The target was the prophage LambdaCh01 terminase small subunit from Eubacterium, possibly a single domain of it.

Target sequence: MTERLKKAVDKYIECGDKKEALAFGEYQMRSMYLFDRPEVKAYIESKNPKIATSDEILEYCSKIMRGEEEEPVPIKEKDEDGNTVITVLSQPVSLATRIKVAELLGKRNGTFSESKKTENVLPVVIKDDLYE

Starting minibinder sequence: GPGEPTATRPERRQLLRRFRGLMRFFRYLQRRQARLLAAPGAEKAARRNLEAMDALRALFPAMRQSPDFQQALKEQ

Predicted complex (target, then binder):
């Protein structure tokens, strides 16, 4: 991306208005299609808070999904006088909670329910997931 | 063997549906990773995407190994 294009796209990320962004970058309205270029979409996505959860939140969700966190569990007990008290114990995160966190992460990104998949791409099992 | 299943039959069926939904999310993240790796300046997003994928990779075996999941597979 050119510096001029990056200037316009950064303004779009800030203000949410493509017309204002183009004007800020000194582009004509006919340049609206620049936002459809894969390079620009990827740049916007790299800064998009919808899937770019803050690093702290993503780290915490990931620890939960891995089973590396504990959760508070309220337990009802009786004291010496027979009164009910609530004691909070720290216990390993349940599998159900790990599943729920993973689903919330997916829903927060909007990719479960509203994502338009590339339907013309066959559901090829990507056997070359070698980047891991 | 039944091990220690504790869910009801409807809950076991829902567990399978939730697993399949998470597999779809993982496949989406795989496609997204390919796009991010091809895009200049997307390194932070690619790292975050990979972290989500790795966390799901840790979760899937735990789901498959659970007694309720194993019982649900037998009931299909």
């Amino acid at each position: 991306m050119t510096e001029r294009l990056k200037k316009a796209v950064d303004k779009y990320i800030e203000c949410g208005d493509k017309k204002e962004a183009l004007a800020f970058g000194e582009y004509q309205m006919r340049s609206m299609y620049l936002f459809d270029r894969p390079e620009v979409k990827a740049y916007i996505e790299s800064k998009n808070p919808k899937i770019a959860t803050s690093d702290e939140i993503l780290e915490y969700c990931s620890k939960i999904m891995r089973g590396e966190e504990e959760e508070p569990v309220p337990i009802k007990e009786k004291d010496e006088d027979g009164n009910t008290v609530i004691t909070v114990l720290s216990q390993p995160v349940s599998l159900a909670t790990r599943i729920k966190v993973a689903e919330l992460l997916g829903k927060r990104n909007g990719t479960f329910s509203e994502s338009k998949k590339t339907e013309n791409v066959l559901p090829v099992v990507i056997k070359d997931d070698l980047y891991e | 063997g039944p091990g220690e299943p504790t869910a009801t039959r409807p809950e076991r069926r829902q567990l399978l549906r939730r697993f399949r939904g998470l597999m779809r999310f993982f496949r989406y993240l795989q496609r997204r990773q390919a796009r991010l790796l091809a895009a200049p300046g997307a390194e932070k997003a690619a790292r975050r995407n990979l972290e989500a994928m790795d966390a799901l990779r840790a979760l899937f075996p735990a789901m498959r190994q659970s007694p309720d999941f194993q019982q649900a597979l037998k009931e299909q």

All structures and binding effects described here were predicted by computation, and none was measured in an experiment.

The first design carried the swap A58E, and its predicted affinity was lower than that of the starting sequence. Like the alanine before it, Glu58 in the binder's second helix lay against the target's Arg66, but the opposite charges formed no salt bridge. The binder shifted and its Glu51 lost contact with the target's Leu58, suggesting that the longer side chain was a poor fit.

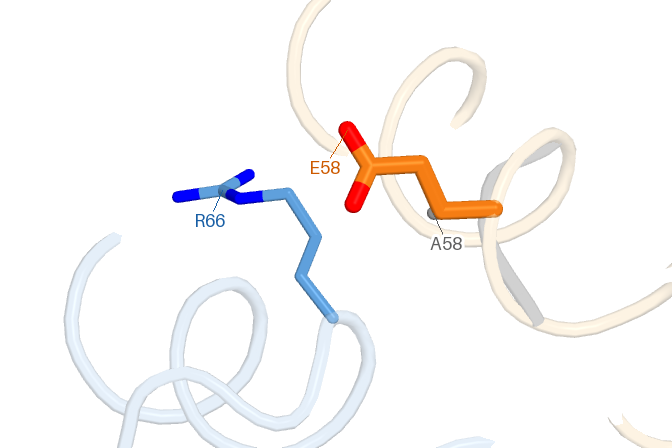
A58E near the target's Arg66, with the old side chain in gray, the new one in orange and target residues in blue. Each close-up shows one of several predicted models, with close polar atoms joined by dashes; the text goes by what most predictions agree on, which may be fewer bonds.

Pairing L22M with F25Y lowered predicted affinity sharply. In the binder's first helix, Leu22 had rested on the target's Ala102 and Glu103, and Phe25 on its Leu105 and Gly106. No reliable complex emerged for the variant, so the damage could not be traced to either swap.

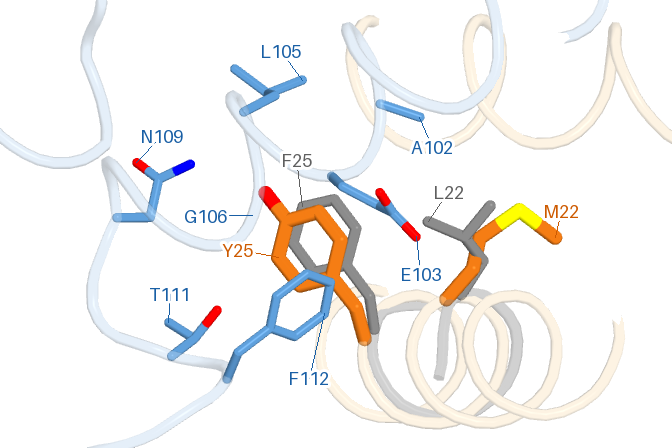
L22M and F25Y, overlaid on the earlier pose, with the target's Ala102, Glu103, Leu105 and Gly106.

With E51T and M63F, predicted affinity was essentially unchanged. The binder's Glu51 had touched the target's Leu58 and Ser62 and formed a salt bridge with its Arg66, whereas the short, neutral threonine reached only Leu58. Phe63 took over the methionine's contact with the target's Ile99, which gained the binder's Arg18 as a neighbour and lost its Leu59. Gains and losses may have cancelled, and the parent sequence was retained.

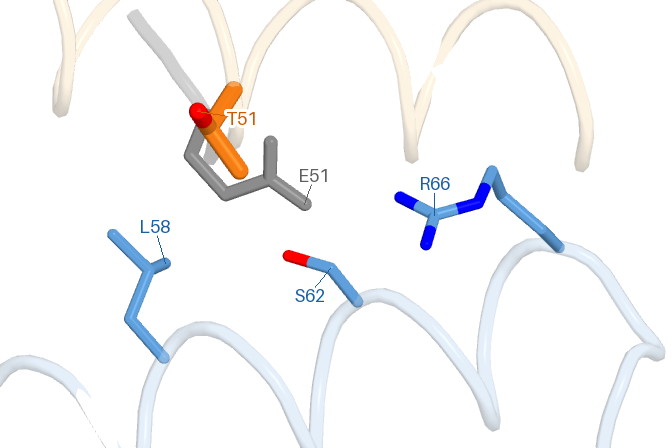
E51T with the target's Leu58, Ser62 and Arg66.

The design combining R57N and S66E was about level with the parent sequence by the computed score. Asn57, in the second helix, gave up the arginine's faint contact with the target's Glu132, while Glu66, in a binder loop, settled against the target's Leu95, which serine had only grazed. Neither swap was kept.

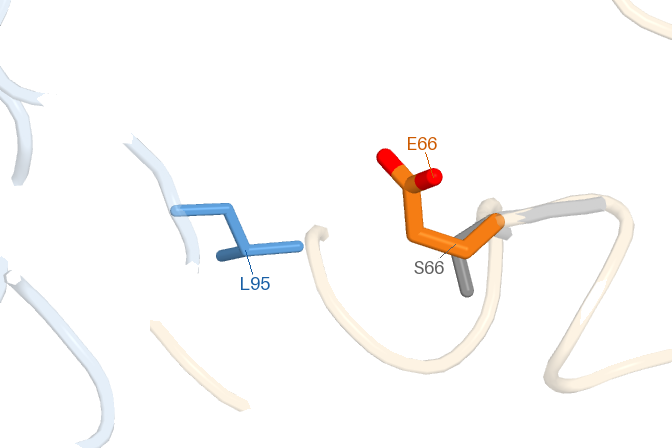
S66E beside the target's Leu95.

L37V likewise left predicted affinity about where it was. Neither leucine nor valine at this first-helix position had a lasting contact with the target, which probably explained the indifference, and the parent sequence stood.

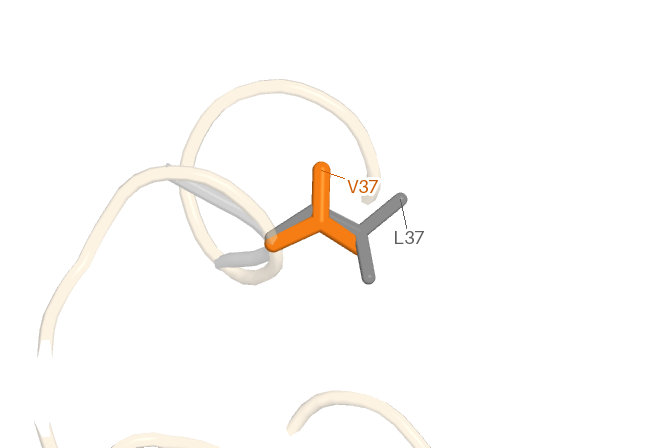
L37V, with no target residue close enough to be drawn.

Y28R together with L56F made no appreciable difference to predicted affinity. At binder position 28, arginine merely brushed the target's Thr111, as tyrosine had. The larger Phe56 kept the leucine's contact with the target's Met65 and also reached its Ala102, but the binder moved and its Phe25 left the target's Leu105. One nonpolar contact had apparently been traded for another, and both swaps were set aside.

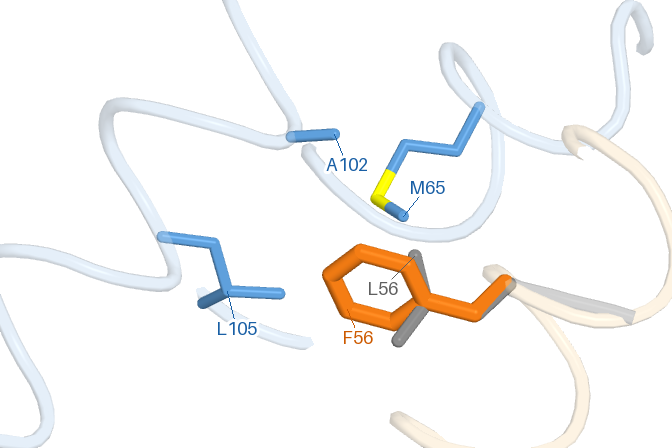
L56F among the target's Met65, Ala102 and Leu105.

For Y28F with E51H, the computed score again hardly moved, and the parent sequence remained. The binder's Phe28 skimmed the target's Asn109 instead of its Thr111. His51 stayed against the target's Leu58 and Ser62 but lacked the salt bridge to its Arg66, a second indication that this charge pair was dispensable in the starting background.

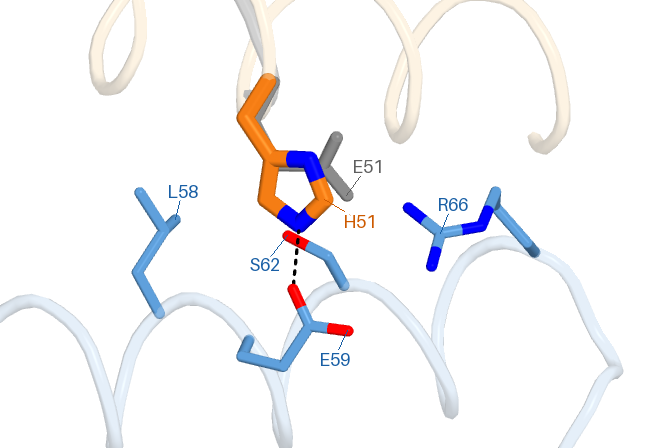
E51H with the target's Leu58, Ser62 and Arg66.

The next design joined F25Y to A52I, and its predicted affinity was higher. The binder's Tyr25 preserved the ring's packing on the target's Leu105 and Gly106 and added a hydrogen bond to its Tyr131. In the second helix, Ala52 had scarcely reached the target's Met65 and Leu105, whereas the bulkier isoleucine lay against its Leu58 in an adjusted pose. Either change could have supplied the gain, and both entered the parent sequence. That tyrosine was tolerated here cast suspicion on L22M in the earlier pairing, although that swap had not been tested alone.

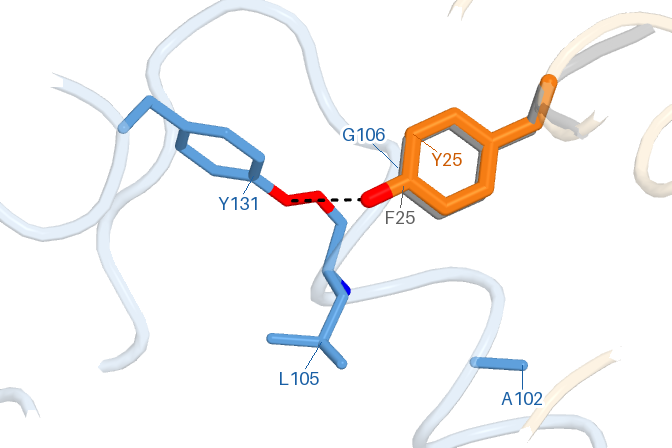
F25Y with the target's Ala102, Leu105, Gly106 and Tyr131.

Y25L with M63S proved far inferior to the new parent sequence by the computed score and yielded no dependable pose. Leucine offered neither the flat ring that had covered the target's Leu105 and Gly106 nor a hydroxyl for its Tyr131. Serine was probably too short and polar to replace the binder's Met63 against the target's Ile99. Either loss, or both, might have been responsible.

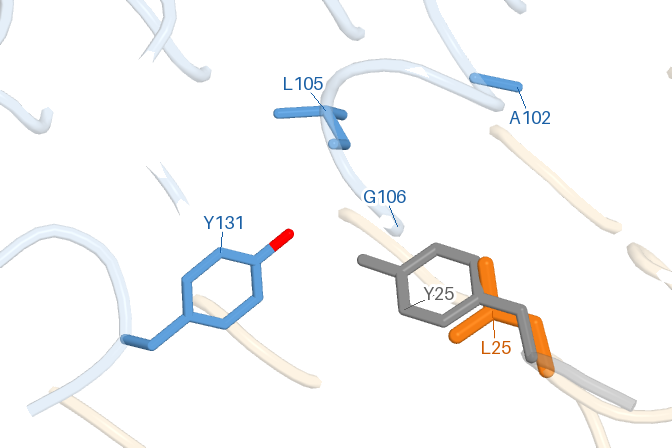
Y25L, overlaid on the earlier pose, with the target's Leu105, Gly106 and Tyr131.

The single swap K44I raised predicted affinity. Near the start of the second helix, Lys44 had made only glancing contact with the target's Asp55, while isoleucine lay on its Gly16. Glycine leaves the backbone exposed, which plausibly suited a compact nonpolar partner. As the binder repositioned, its Arg35 formed a salt bridge with the target's Asp17, its Ala42 met the same aspartate, and its Gly41 made a backbone hydrogen bond with the target's Lys18. The benefit thus seemed to come from engaging a whole target loop, and Ile44 joined the parent sequence.

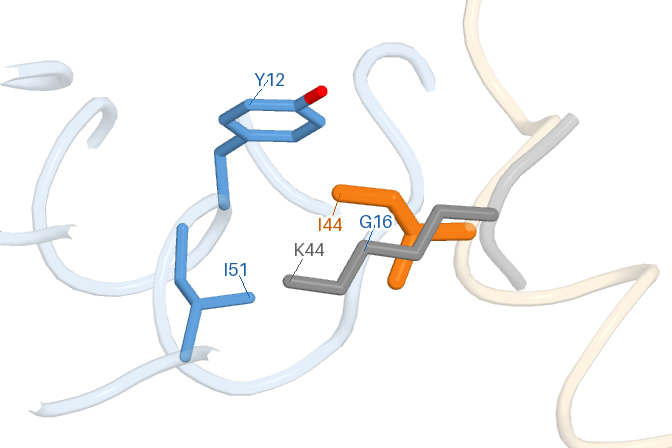
K44I with the target's Tyr12, Gly16 and Ile51.

Predicted affinity fell with R48W. In the second helix, Arg48 had combined a salt bridge to the target's Asp55, a hydrogen bond to the backbone of its Ile51 and packing on its Leu58. Tryptophan spread across the target's Cys15, Ser54, Asp55 and Leu58 and hydrogen-bonded to Asp55, but lost the salt bridge and the backbone bond. The pose also changed, parting the binder's Tyr25 from the target's Asn109 and breaking the bridge from its Arg35 to the target's Asp17. Broader local packing apparently could not repay these losses.

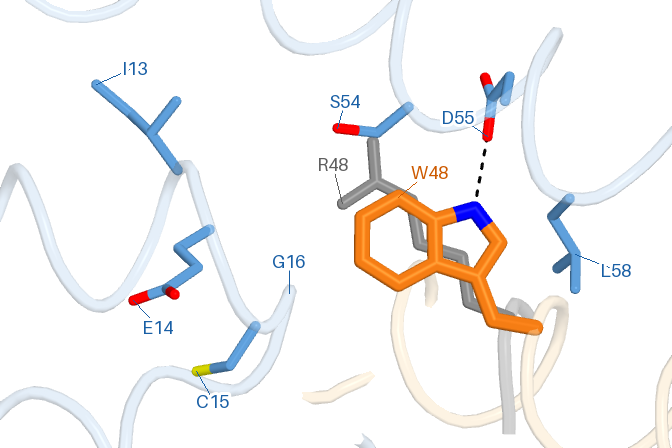
R48W with the target's Cys15, Ser54, Asp55 and Leu58.

The design bearing R32K and L59V was inferior by the computed score. Lys32, in the first helix, lost only a marginal contact with the target's Glu20. In the second helix, Leu59 had reached the target's Arg98 and Ile99, but the shorter valine touched its Met65 instead. New contacts from the binder's Ala58 and Arg64 to the target's Arg98 and Tyr131, respectively, did not compensate. The valine was the likelier cause, though it was not isolated.

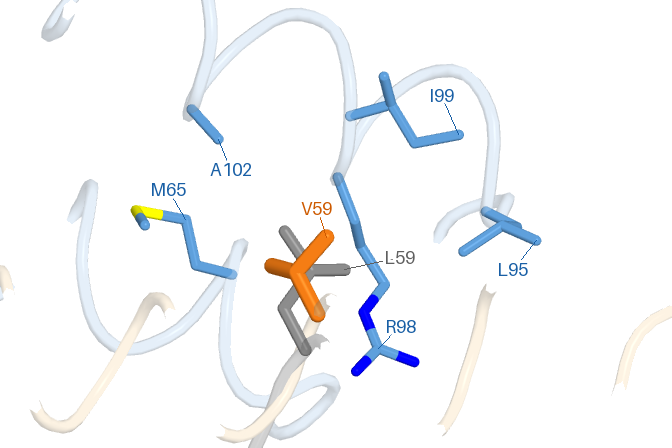
L59V among the target's Met65, Arg98 and Ile99.

R57N, this time alone, gave lower predicted affinity. The binder's Arg57 had only brushed the target's Tyr131 and Glu132, and asparagine held no persistent contact. Such weak contacts explained little, and the swap had been neutral alongside S66E, so its cost may have depended on the surrounding sequence.

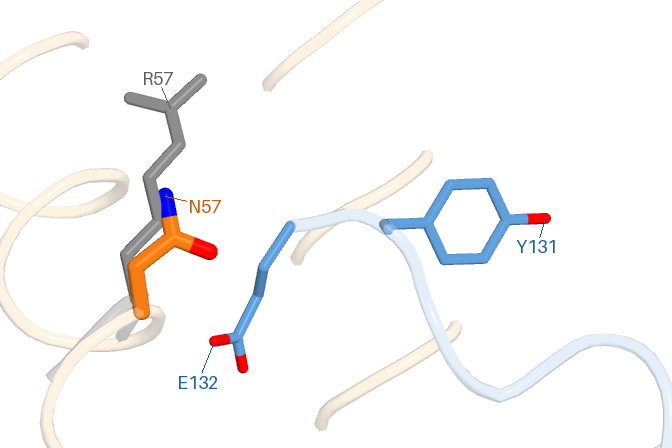
R57N near the target's Tyr131 and Glu132.

L59W caused a large drop in predicted affinity, and the complex could no longer be modelled with confidence. The bulky indole was probably too large for the space the binder's Leu59 had filled against the target's Arg98 and Ile99. Taken with the valine design, this suggested a site with a narrow tolerance for size.

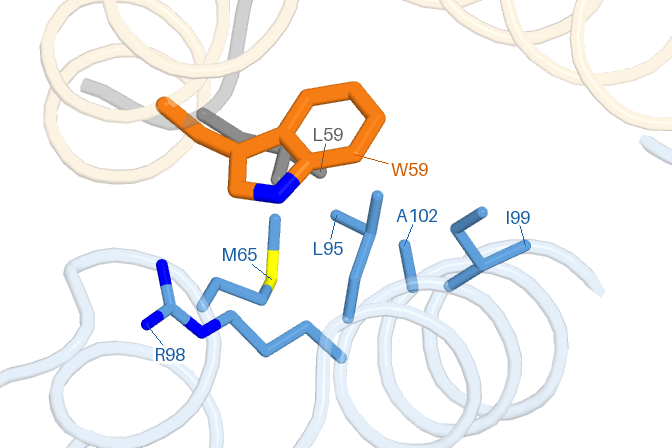
L59W with the target's Met65, Arg98, Ile99 and Ala102.

Combining R48K and F69L produced a design inferior by the computed score. The binder's Lys48 retained the salt bridge to the target's Asp55 and the contact with its Leu58, but not the hydrogen bond to its Ile51 backbone. In the third helix, Leu69 lost the phenylalanine's contact with the target's Ile126. The binder also shifted away from the target's Asp17 and Lys18. Arginine's branched, hydrogen-bonding tip may have mattered beyond its charge, but the two swaps could not be separated.

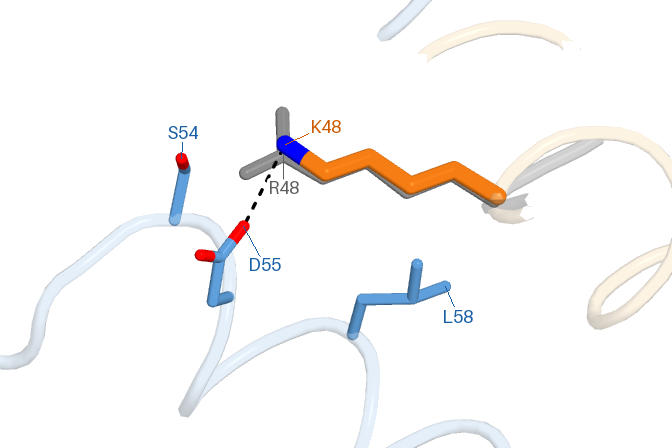
R48K with the target's Ser54, Asp55 and Leu58.

A42D with E43Q reduced predicted affinity. In the binder's loop, Asp42 touched the target's Lys18 and hydrogen-bonded to its backbone, but placed a negative charge beside its Asp17, where alanine had sat. Gln43 lost a slight contact with the target's Gly16. Although the binder's Arg32 and Arg35 found new partners, its Ile44 and Ala45 left the target's Gly16, and its Gly41 lost the backbone bond to the target's Lys18. Charge repulsion may have contributed to this rearrangement.

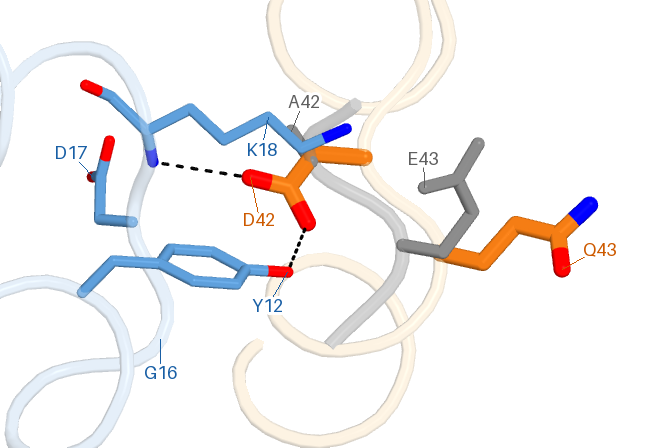
A42D and E43Q with the target's Gly16, Asp17 and Lys18.

Predicted affinity was much lower for E43I with E51A. The binder's Ala51 hardly reached the target's Leu58 and Ser62, forfeiting the glutamate's hydrogen bond to Ser62 and salt bridge to the target's Arg66. Ile43 had no stable partner, and binder residues 41, 42 and 44 lost their hold on the target loop. Since designs with Thr51 or His51 had been neutral earlier, the missing salt bridge was an incomplete explanation, and lost packing or the swap at 43 may have contributed.

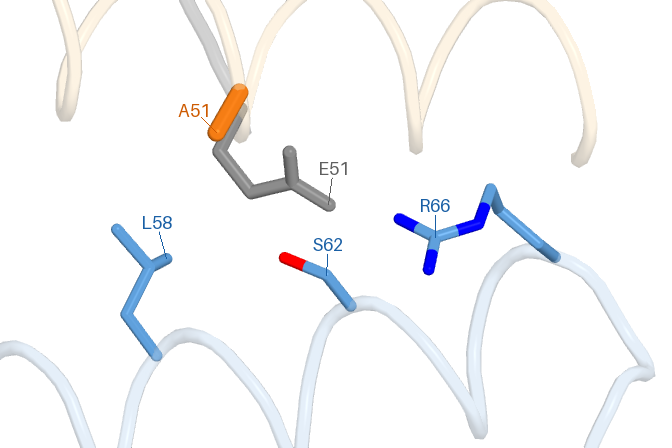
E51A with the target's Leu58, Ser62 and Arg66.

The conservative swap E43D was inferior by the computed score. Like glutamate, the binder's Asp43 only grazed the target's Gly16, and its Leu36 even gained contact with the target's Asp17, so the contacts did not account for the decline. Aspartate's weaker preference for helices was one possible reason.

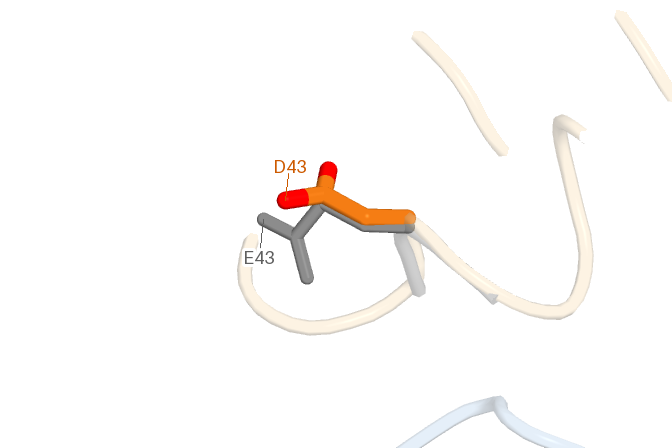
E43D, with no target residue close enough to be drawn.

The best design overall carried F25Y, K44I and A52I. Its predicted affinity was far higher than that of the starting sequence, and its interface was modelled with confidence.

Final sequence: GPGEPTATRPERRQLLRRFRGLMRYFRYLQRRQARLLAAPGAEIAARRNLEIMDALRALFPAMRQSPDFQQALKEQ

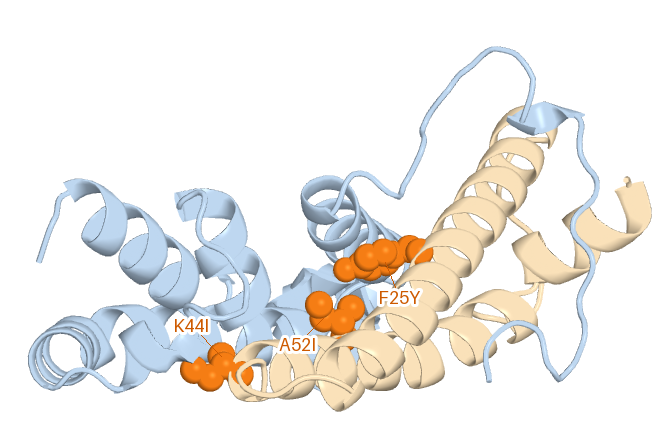
The whole final complex, with the target in pale blue, the binder in pale orange and side chains that differ from the start as orange spheres.

The predictions favored a binder that laid well-fitted nonpolar side chains along the target's helices: Leu22 on the target's Ala102 and Glu103, Ile52 on its Leu58, Leu56 on its Met65, and Leu59 and Met63 on its Ile99. They favored an aromatic residue at binder position 25, where tyrosine covered the target's Leu105 and Gly106 and, in the final complex, hydrogen-bonded to its Asn109 and Leu105 backbone. The target's Gly16 to Lys18 loop was best met by a nonpolar Ile44 and a small, uncharged Ala42, with Glu43 retained.

Around this core, the preferred design placed Arg18, Arg35 and Arg48 against the target's Glu103, Asp17 and Asp55, respectively, and Glu51 against its Ser62 and Arg66, with Phe69 resting on its Ile126. Several of these positions were changed only in pairs or not at all, so their individual contributions remained uncertain. The predictions argued against tryptophan at binder positions 48 and 59, glutamate at 58 and removal of Arg57, and more tentatively against shrinking positions 51, 59 or 63 too far or setting an acidic residue beside the target's Asp17.